Side-chain substitutions in a minibinder against a DUF1840 domain-containing protein

The site on this DUF1840 domain-containing protein from Burkholderiaceae poses a mixed chemical problem. Nonpolar strand residues and backbone polar groups lie beside helices that carry charged and aromatic side chains, so a binder has to cover greasy surface while accommodating the polar groups around it. All structures here are computed, and every shift in binding comes from prediction, not from experiment.

Target sequence: MIHQFQTKNAAPVIMLDDLTHRIFNAIGRPFENQGIFLPEQIPGYIERLQAAINAEQNSATSSSASDDDDQSAGLSPLGRRAYPFLELLRRAQESQEPVIWGT

Starting minibinder, 92 residues: SRFLRAVVEDFKNDVGKLITEIVKMGDSRKTSLRKFEIYFKMLVAQAALYLGKVSKRLARRFRETVERENLFGKFEKLLKKRLAEAEAANNQ

Folding the sequences together gives this model.
């Protein structure tokens, strides 16, 4: 399934099932094919998603030192793949707008 | 760099999955190709958004890689092949 997430005055974000399910698990929200994030829920979802990204990052760092010249970019695989969605949530939070999908 | 390469590989994997999903939708060949063009451009923009957070140079290098390797054309050809296979299976 291709899922498209929208909020007012921002570009929509598409995600496939694997990433979508990982994100919804991270934020503690059961996935549905359609739904809404109310503006008041979004700050908590941002916090939980960021915490999951940080936890993946910390696990990778403690297991080995990175030799890559991009260490300053340092985000986990989840952080890289989830970034467009996280930005969508942040814009919705700033605008006090819901996020919708499955329309 | 290894970081840019990882993003390119994530992108190629997502495009492969996108093709599978478009074929499953069962639209006409014309509609399927139109959907692929739209979604491919969205995936490019999303990957470049992340890289642009790190540096404008990395976002530019990603877009240049997509164009130089003709990833759109290569994956569009794969989609056309998969659509023909699905059509042949239905028209036994």
């Amino acid at each position: 399934m291709i899922h498209q997430f929208q909020t007012k005055n921002a570009a929509p974000v598409i995600m496939l099932d694997d990433l979508t399910h990982r994100i919804f698990n991270a934020i503690g929200r059961p996935f549905e094919n359609q739904g809404i994030f109310l503006p008041e829920q979004i700050p908590g979802y941002i916090e939980r998603l960021q915490a999951a990204i940080n936890a993946e990052q910390n696990s990778a760092t403690s297991s080995s030192a990175s030799d890559d010249d991009d260490q300053s970019a340092g985000l986990s695989p989840l952080g890289r793949r989830a970034y467009p969605f996280l930005e969508l949530l942040r814009r919705a939070q700033e605008s006090q707008e819901p996020v919708i999908w499955g329309t | 760099s290894r970081f840019l390469r990882a993003v390119v590989e994530d992108f190629k994997n997502d495009v492969g999955k996108l093709i599978t999903e478009i074929v499953k939708m069962g639209d006409s060949r014309k509609t399927s190709l139109r959907k692929f063009e739209i979604y491919f451009k969205m995936l490019v923009a999303q990957a470049a958004l992340y890289l642009g957070k790190v540096s404008k140079r990395l976002a530019r290098r990603f877009r240049e890689t997509v164009e130089r390797e003709n990833l759109f054309g290569k994956f569009e050809k794969l989609l056309k092949k998969r659509l023909a296979e699905a059509e042949a299976a239905n028209n036994q």

The binder meets the target with two helices. Helix 1 sets D10, D14 and K17 opposite the target's R80, R81 and D18, respectively, and brings L18, E21 and M25 to the target's N-terminus. Helix 2, from Y39 to K53, runs across target I14 and on to target Y83 and P84. Each mutant is made from, and compared with, the reference, meaning the best design so far. Substitutions always name binder positions.

1. With L43Q, the modelled interface deteriorates. Leucine and glutamine both rest against target I14, so the contact survives but its chemistry changes. A polar amide is probably a poorer partner for an isoleucine side chain, which offers it no hydrogen bond. The starting design remains the reference.

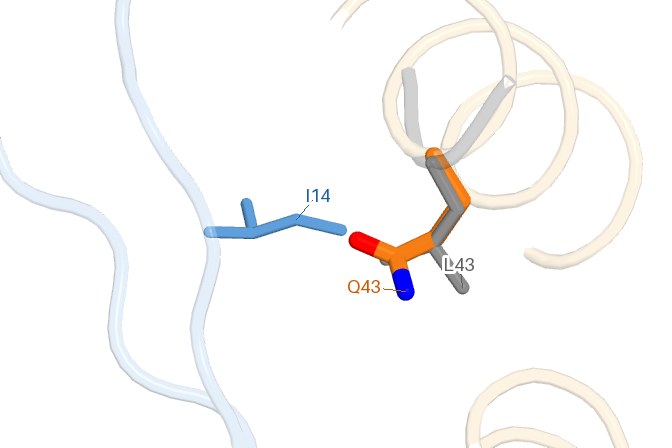
L43Q beside target I14, with the old side chain in gray, the new one in orange and target residues in blue. Here and below, any dashes link polar atoms that lie close in one sampled model; the description keeps to bonds found in a majority of the models.

2. Y50F improves the modelled interface greatly. The tyrosine on helix 2 lies among target L75, R80 and Y83, and phenylalanine keeps these neighbours while adding target G74. Losing the hydroxyl may let the ring settle closer to the target loop in this design, although so small a change in contacts hardly explains the size of the gain. This mutant becomes the reference.

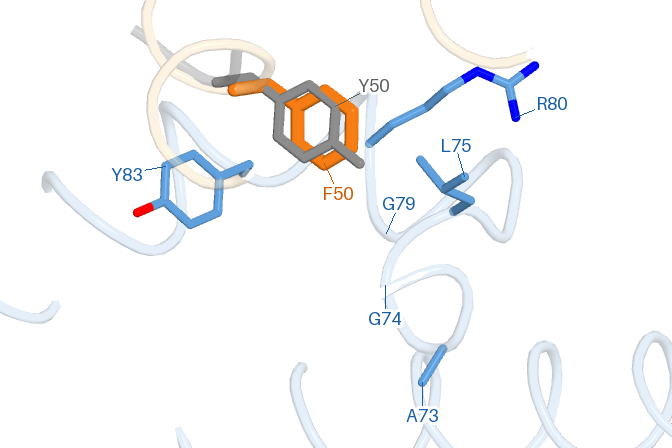
Y50F among target A73, G74, L75, G79, R80 and Y83.

3. Under F3I/D14S/K53S, the modelled interface improves. Binder F3 touches target L75 in the reference, and isoleucine reaches target S72 as well. Binder S14 gives up the salt bridge to target R81, escapes the like charge of target D18 and only grazes target L16, while binder D10 stops leaning on R81. Binder S53 meets target Y83, as the lysine did. The gain cannot be assigned to any one substitution, and all three pass into the new reference.

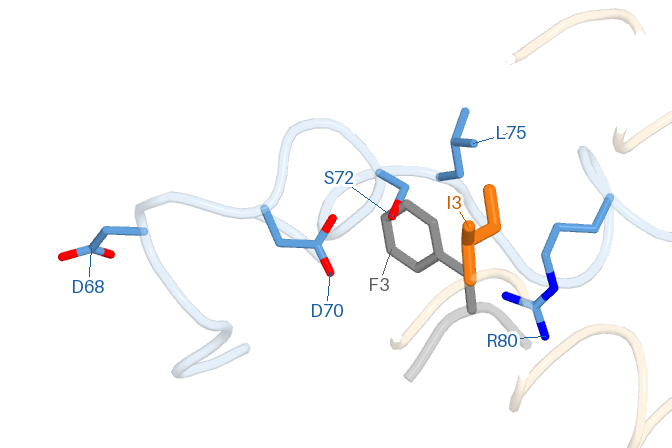
F3I with target D68, D70, S72, L75 and R80.

4. Q46I makes the modelled interface deteriorate sharply. The glutamine on helix 2 fits against target V13 and P84 and hydrogen-bonds to the backbone of target I14. An isoleucine side chain cannot form that bond, and the binder adopts a different pose in which its I46 lies against target K8. This suggests that the amide helps to position the helix on the strand. The reference keeps Q46.

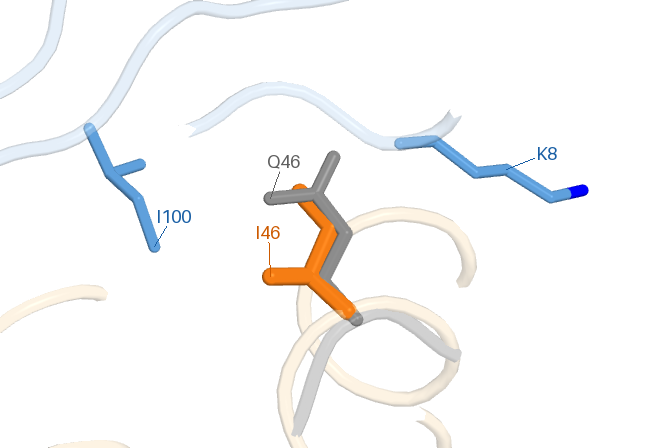
Q46I, with the old binder laid onto the new pose and target K8 and I100 drawn.

5. S14D restores the starting residue, and the modelled interface improves. In place of the serine's faint contact with target L16, aspartate re-forms the salt bridge to target R81, and binder D10 again rests against that arginine. The pairing apparently outweighs any repulsion from nearby target D18. It also suggests that mutant 3 gained in spite of D14S. The reference now carries F3I/Y50F/K53S relative to the start.

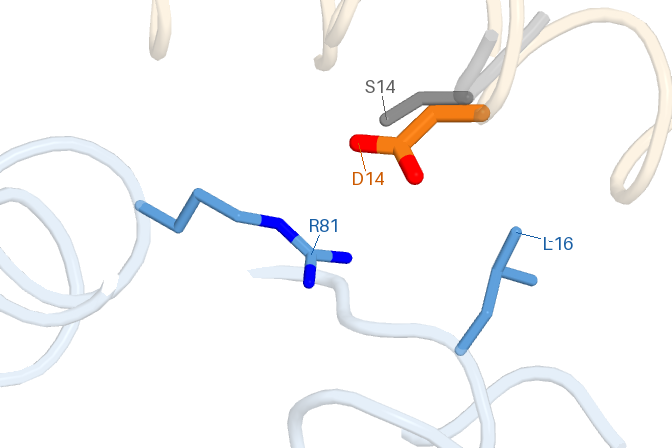
S14D near target L16 and R81.

6. For F50E, the modelled interface deteriorates by a wide margin. The ring's contacts with target L75 and Y83 disappear, and glutamate instead lies along target R80, R81 and P84, forming salt bridges with both arginines. Farther off, binder M25 loses target I2. The new charge pairs seem a poor exchange for an aromatic ring, perhaps because a carboxylate is costly to strip of water. F50 stays.

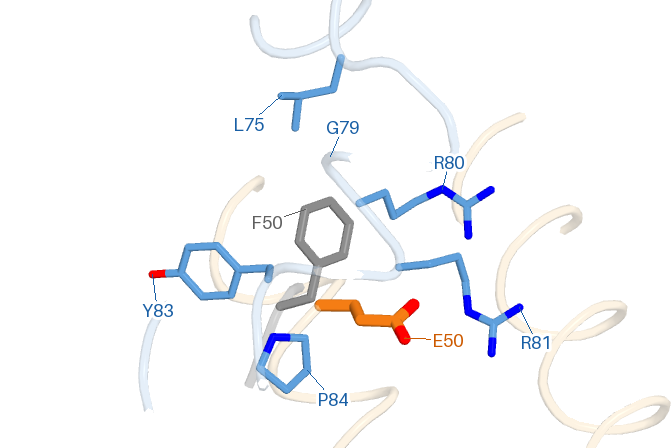
F50E surrounded by target L75, G79, R80, R81, Y83 and P84.

7. L43F leaves the modelled interface essentially unchanged. Phenylalanine holds the leucine's contact with target I14 and extends to target L16, to no evident benefit. Taken with L43Q, this suggests that nonpolar character matters more here than exact size. The reference retains leucine.

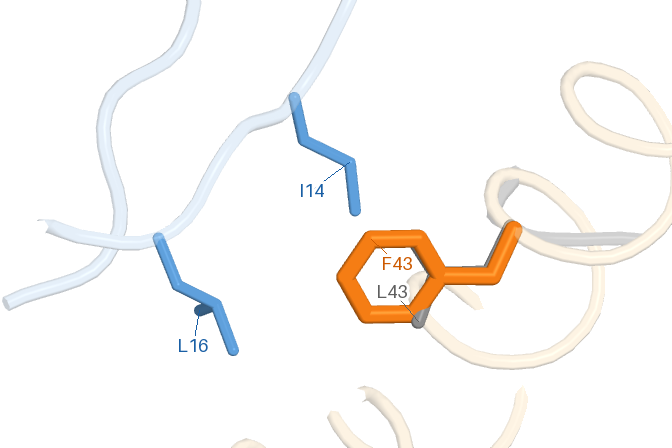
L43F next to target I14 and L16.

8. With S53F, the modelled interface holds steady. Serine and phenylalanine both touch target Y83 from this end of the helix 2 contact surface. An aromatic pair might be expected to help, but the larger side chain finds no new partner and is not carried forward.

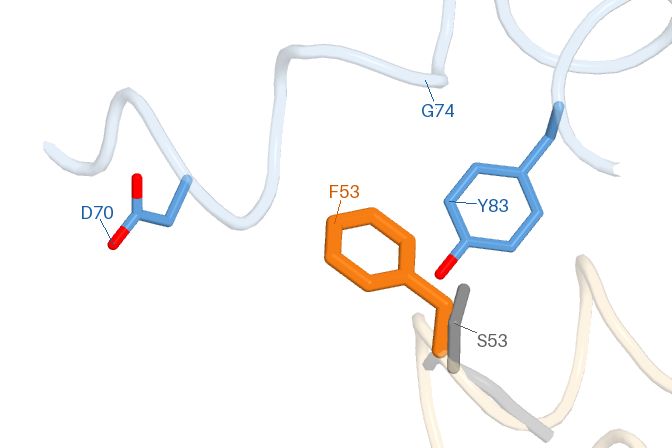
S53F with target D70, G74 and Y83.

9. T20K makes no appreciable difference to the modelled interface. Neither threonine nor lysine at this helix 1 position has a lasting contact with the target, which probably explains why the added charge is tolerated. Elsewhere, binder V54 picks up target S72. The reference stands.

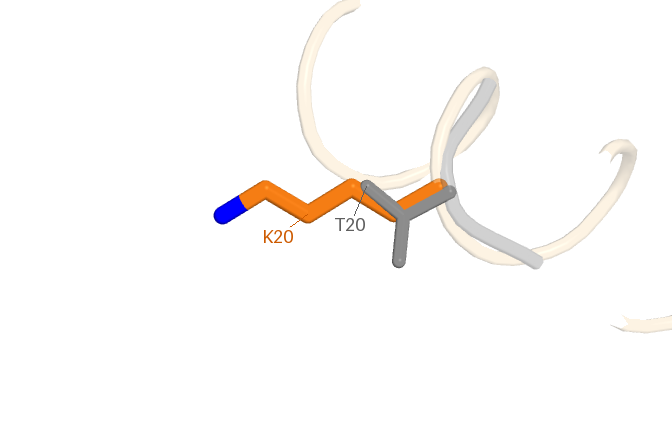
T20K, with no target residue close enough to be drawn.

10. When L18M/M25Q/M42I are made together, the modelled interface deteriorates severely. Binder M18 still meets target I2, as the leucine did, but Q25 lacks the methionine's hold on that residue. On helix 2, I42 keeps target I14 and loses target P12, while on helix 1 D14 gains target L16. Thinner nonpolar cover over the strand region is a plausible cause, though the share of each substitution is unknown. None is kept.

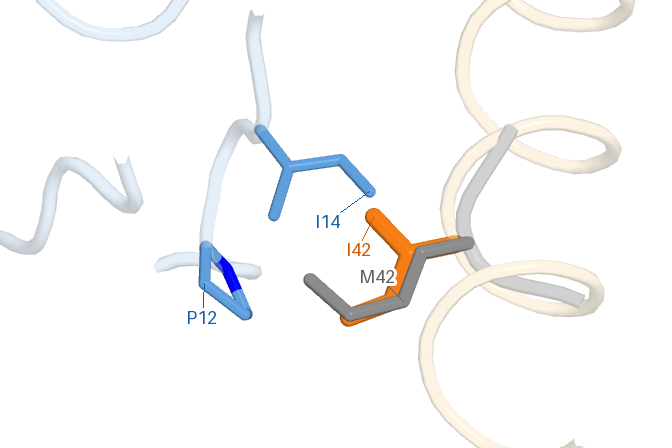
M42I beside target P12 and I14.

11. After S53A, the modelled interface is much as before. Alanine touches target Y83 just as serine does, so the hydroxyl appears dispensable. Small polar, small nonpolar and aromatic side chains all fare alike at this position, and the reference keeps serine.

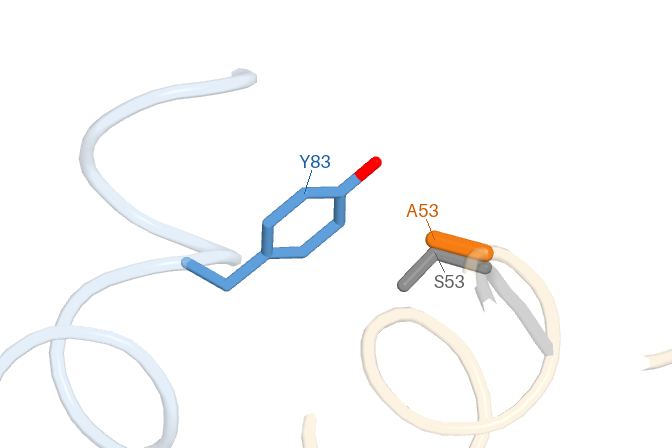
S53A next to target Y83.

12. D10Y causes a large deterioration in the modelled interface. The aspartate on helix 1 forms a salt bridge with target R80 and lies against target R81. Tyrosine preserves only the R81 contact. The lost charge pair is the likely reason, although the bulk of the ring may contribute. D10 remains in the reference.

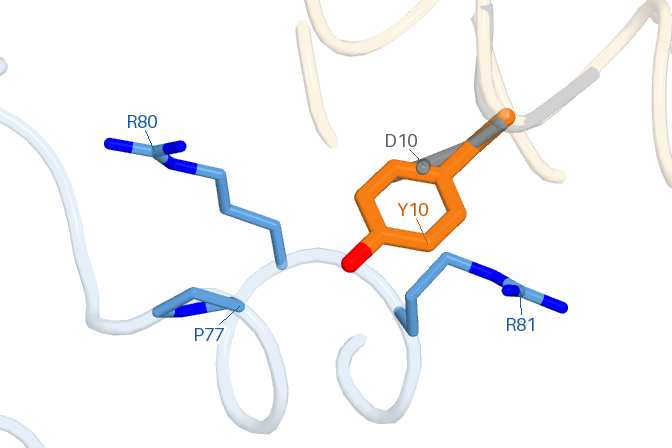
D10Y with target P77, R80 and R81.

13. R2K has little effect on the modelled interface. Arginine near the start of helix 1 only brushes target D70, and lysine does the same with the same positive charge. A conservative swap at so marginal a contact would be expected to matter little, and it is not adopted.

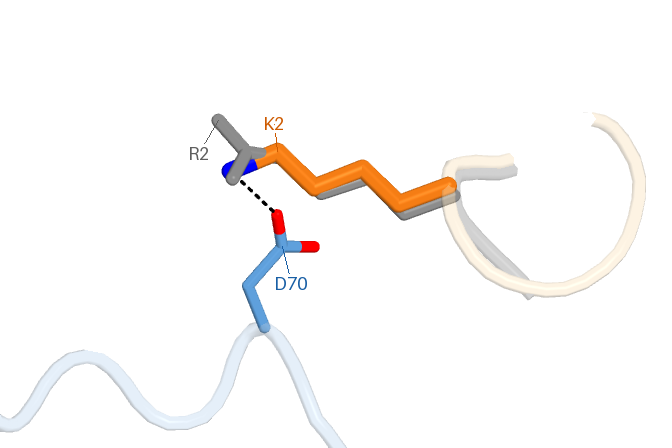
R2K near target D70.

14. With A6I, the modelled interface neither improves nor deteriorates noticeably. Alanine scarcely reaches target R80, whereas isoleucine sits against it. At the same time, binder D10 loses its contact with target R81. The gain and loss may offset each other, and the reference keeps alanine.

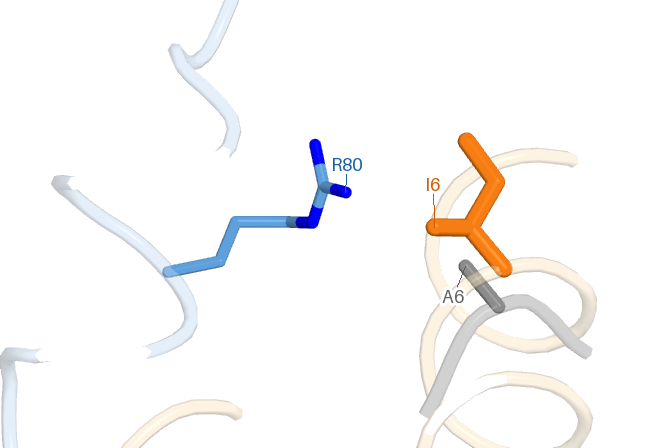
A6I beside target R80.

15. Under E21Y, the modelled interface deteriorates. Both side chains lie against target M1 and I2, but only glutamate hydrogen-bonds to the M1 backbone. Binder D10 also slips off target R81, though that happens in A6I without a net cost. The missing hydrogen bond is therefore the likelier explanation, and E21 is retained.

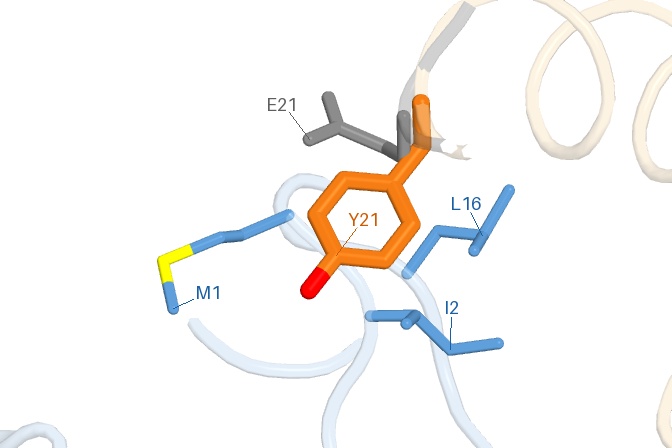
E21Y with target M1, I2 and L16.

16. N13G leaves the modelled interface about where it was. Neither asparagine nor glycine engages the target in any sustained way. Glycine generally destabilizes helices, but no such cost is apparent in this comparison. The reference is unchanged.

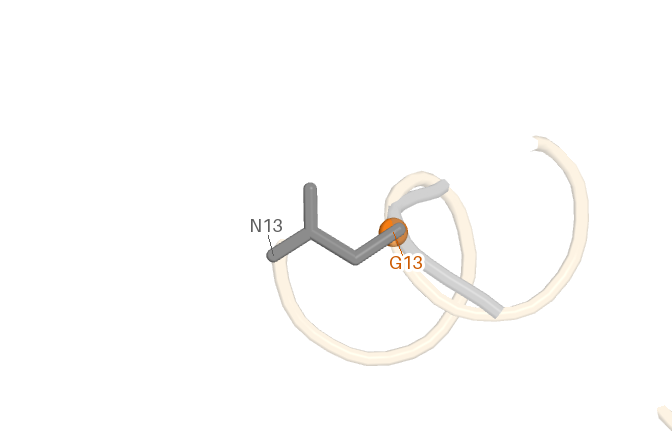
N13G, with no target residue within drawing distance.

17. F50Y brings back the starting residue, and the modelled interface stays roughly level. Tyrosine keeps the ring's contacts with target R80 and Y83 but loses target L75. This contrasts with the large gain from the opposite substitution in mutant 2. The reference now contains I3 and S53, and its F50 no longer reaches target G74, so the advantage of phenylalanine may depend on its surroundings. The contacts do not settle the question. F50 is kept.

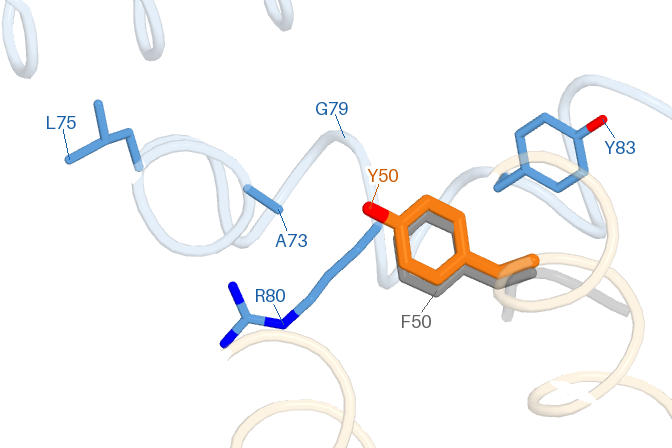
F50Y among target A73, L75, G79, R80 and Y83.

18. With Q46V, the modelled interface deteriorates steeply. Valine still fits against target V13 and P84, but the hydrogen bond to the target I14 backbone is gone, and binder M25 parts from target I2. Both valine and isoleucine thus fare badly here, which points to the amide's bond as the important feature, although their shared β-branching may also suit the helix poorly. Q46 stays.

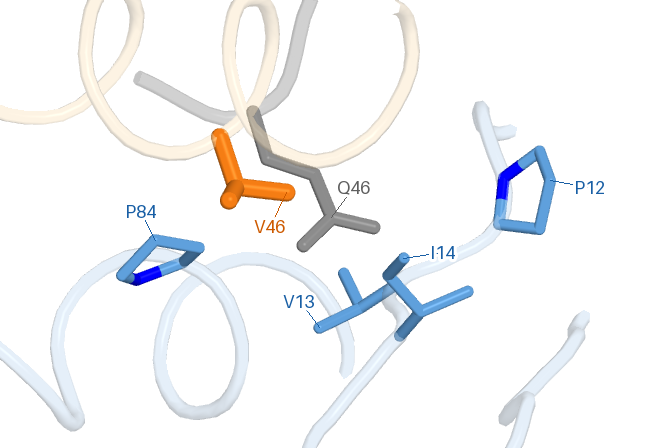
Q46V with target P12, V13, I14 and P84.

The best design of the series is mutant 5, which differs from the start by F3I/Y50F/K53S. Its modelled interface is far better than that of the starting design and is predicted with confidence.

Final sequence: SRILRAVVEDFKNDVGKLITEIVKMGDSRKTSLRKFEIYFKMLVAQAALFLGSVSKRLARRFRETVERENLFGKFEKLLKKRLAEAEAANNQ

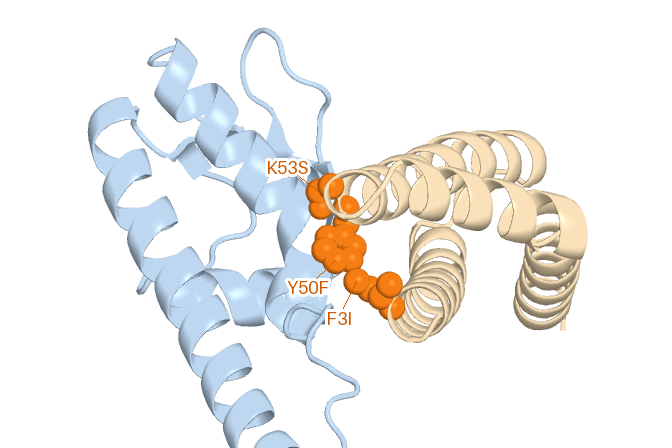
The whole final complex, with the target in pale blue, the binder in pale orange and the side chains that differ from the start as orange spheres.

Against this target, the predictions favor a nonpolar contact surface held in place by specific polar partners. They favor glutamine at binder position 46 to bond with the target I14 backbone, glutamate at 21 to bond with the target M1 backbone, and aspartates at 10 and 14 to pair with target R80 and R81. Binder position 50 does best with an aromatic ring against target R80 and Y83, where phenylalanine is far ahead of tyrosine in one background and level with it in another. Position 43 suits leucine or phenylalanine over target I14. Binder L18, M25 and M42, which cover target I2, P12 and I14, are supported only as a group, while binder K17, Y39 and L49 make contacts but are untested.

The predictions disfavor trading the backbone-bonding side chains or binder D10 for the aliphatic or aromatic residues tried, shortening binder D14 to serine, putting an amide at 43, or placing a carboxylate at 50, even one that forms salt bridges. Binder positions 2, 6, 13, 20 and 53 tolerate the single substitutions tried, and extra contact from a larger side chain does not by itself improve the modelled interface.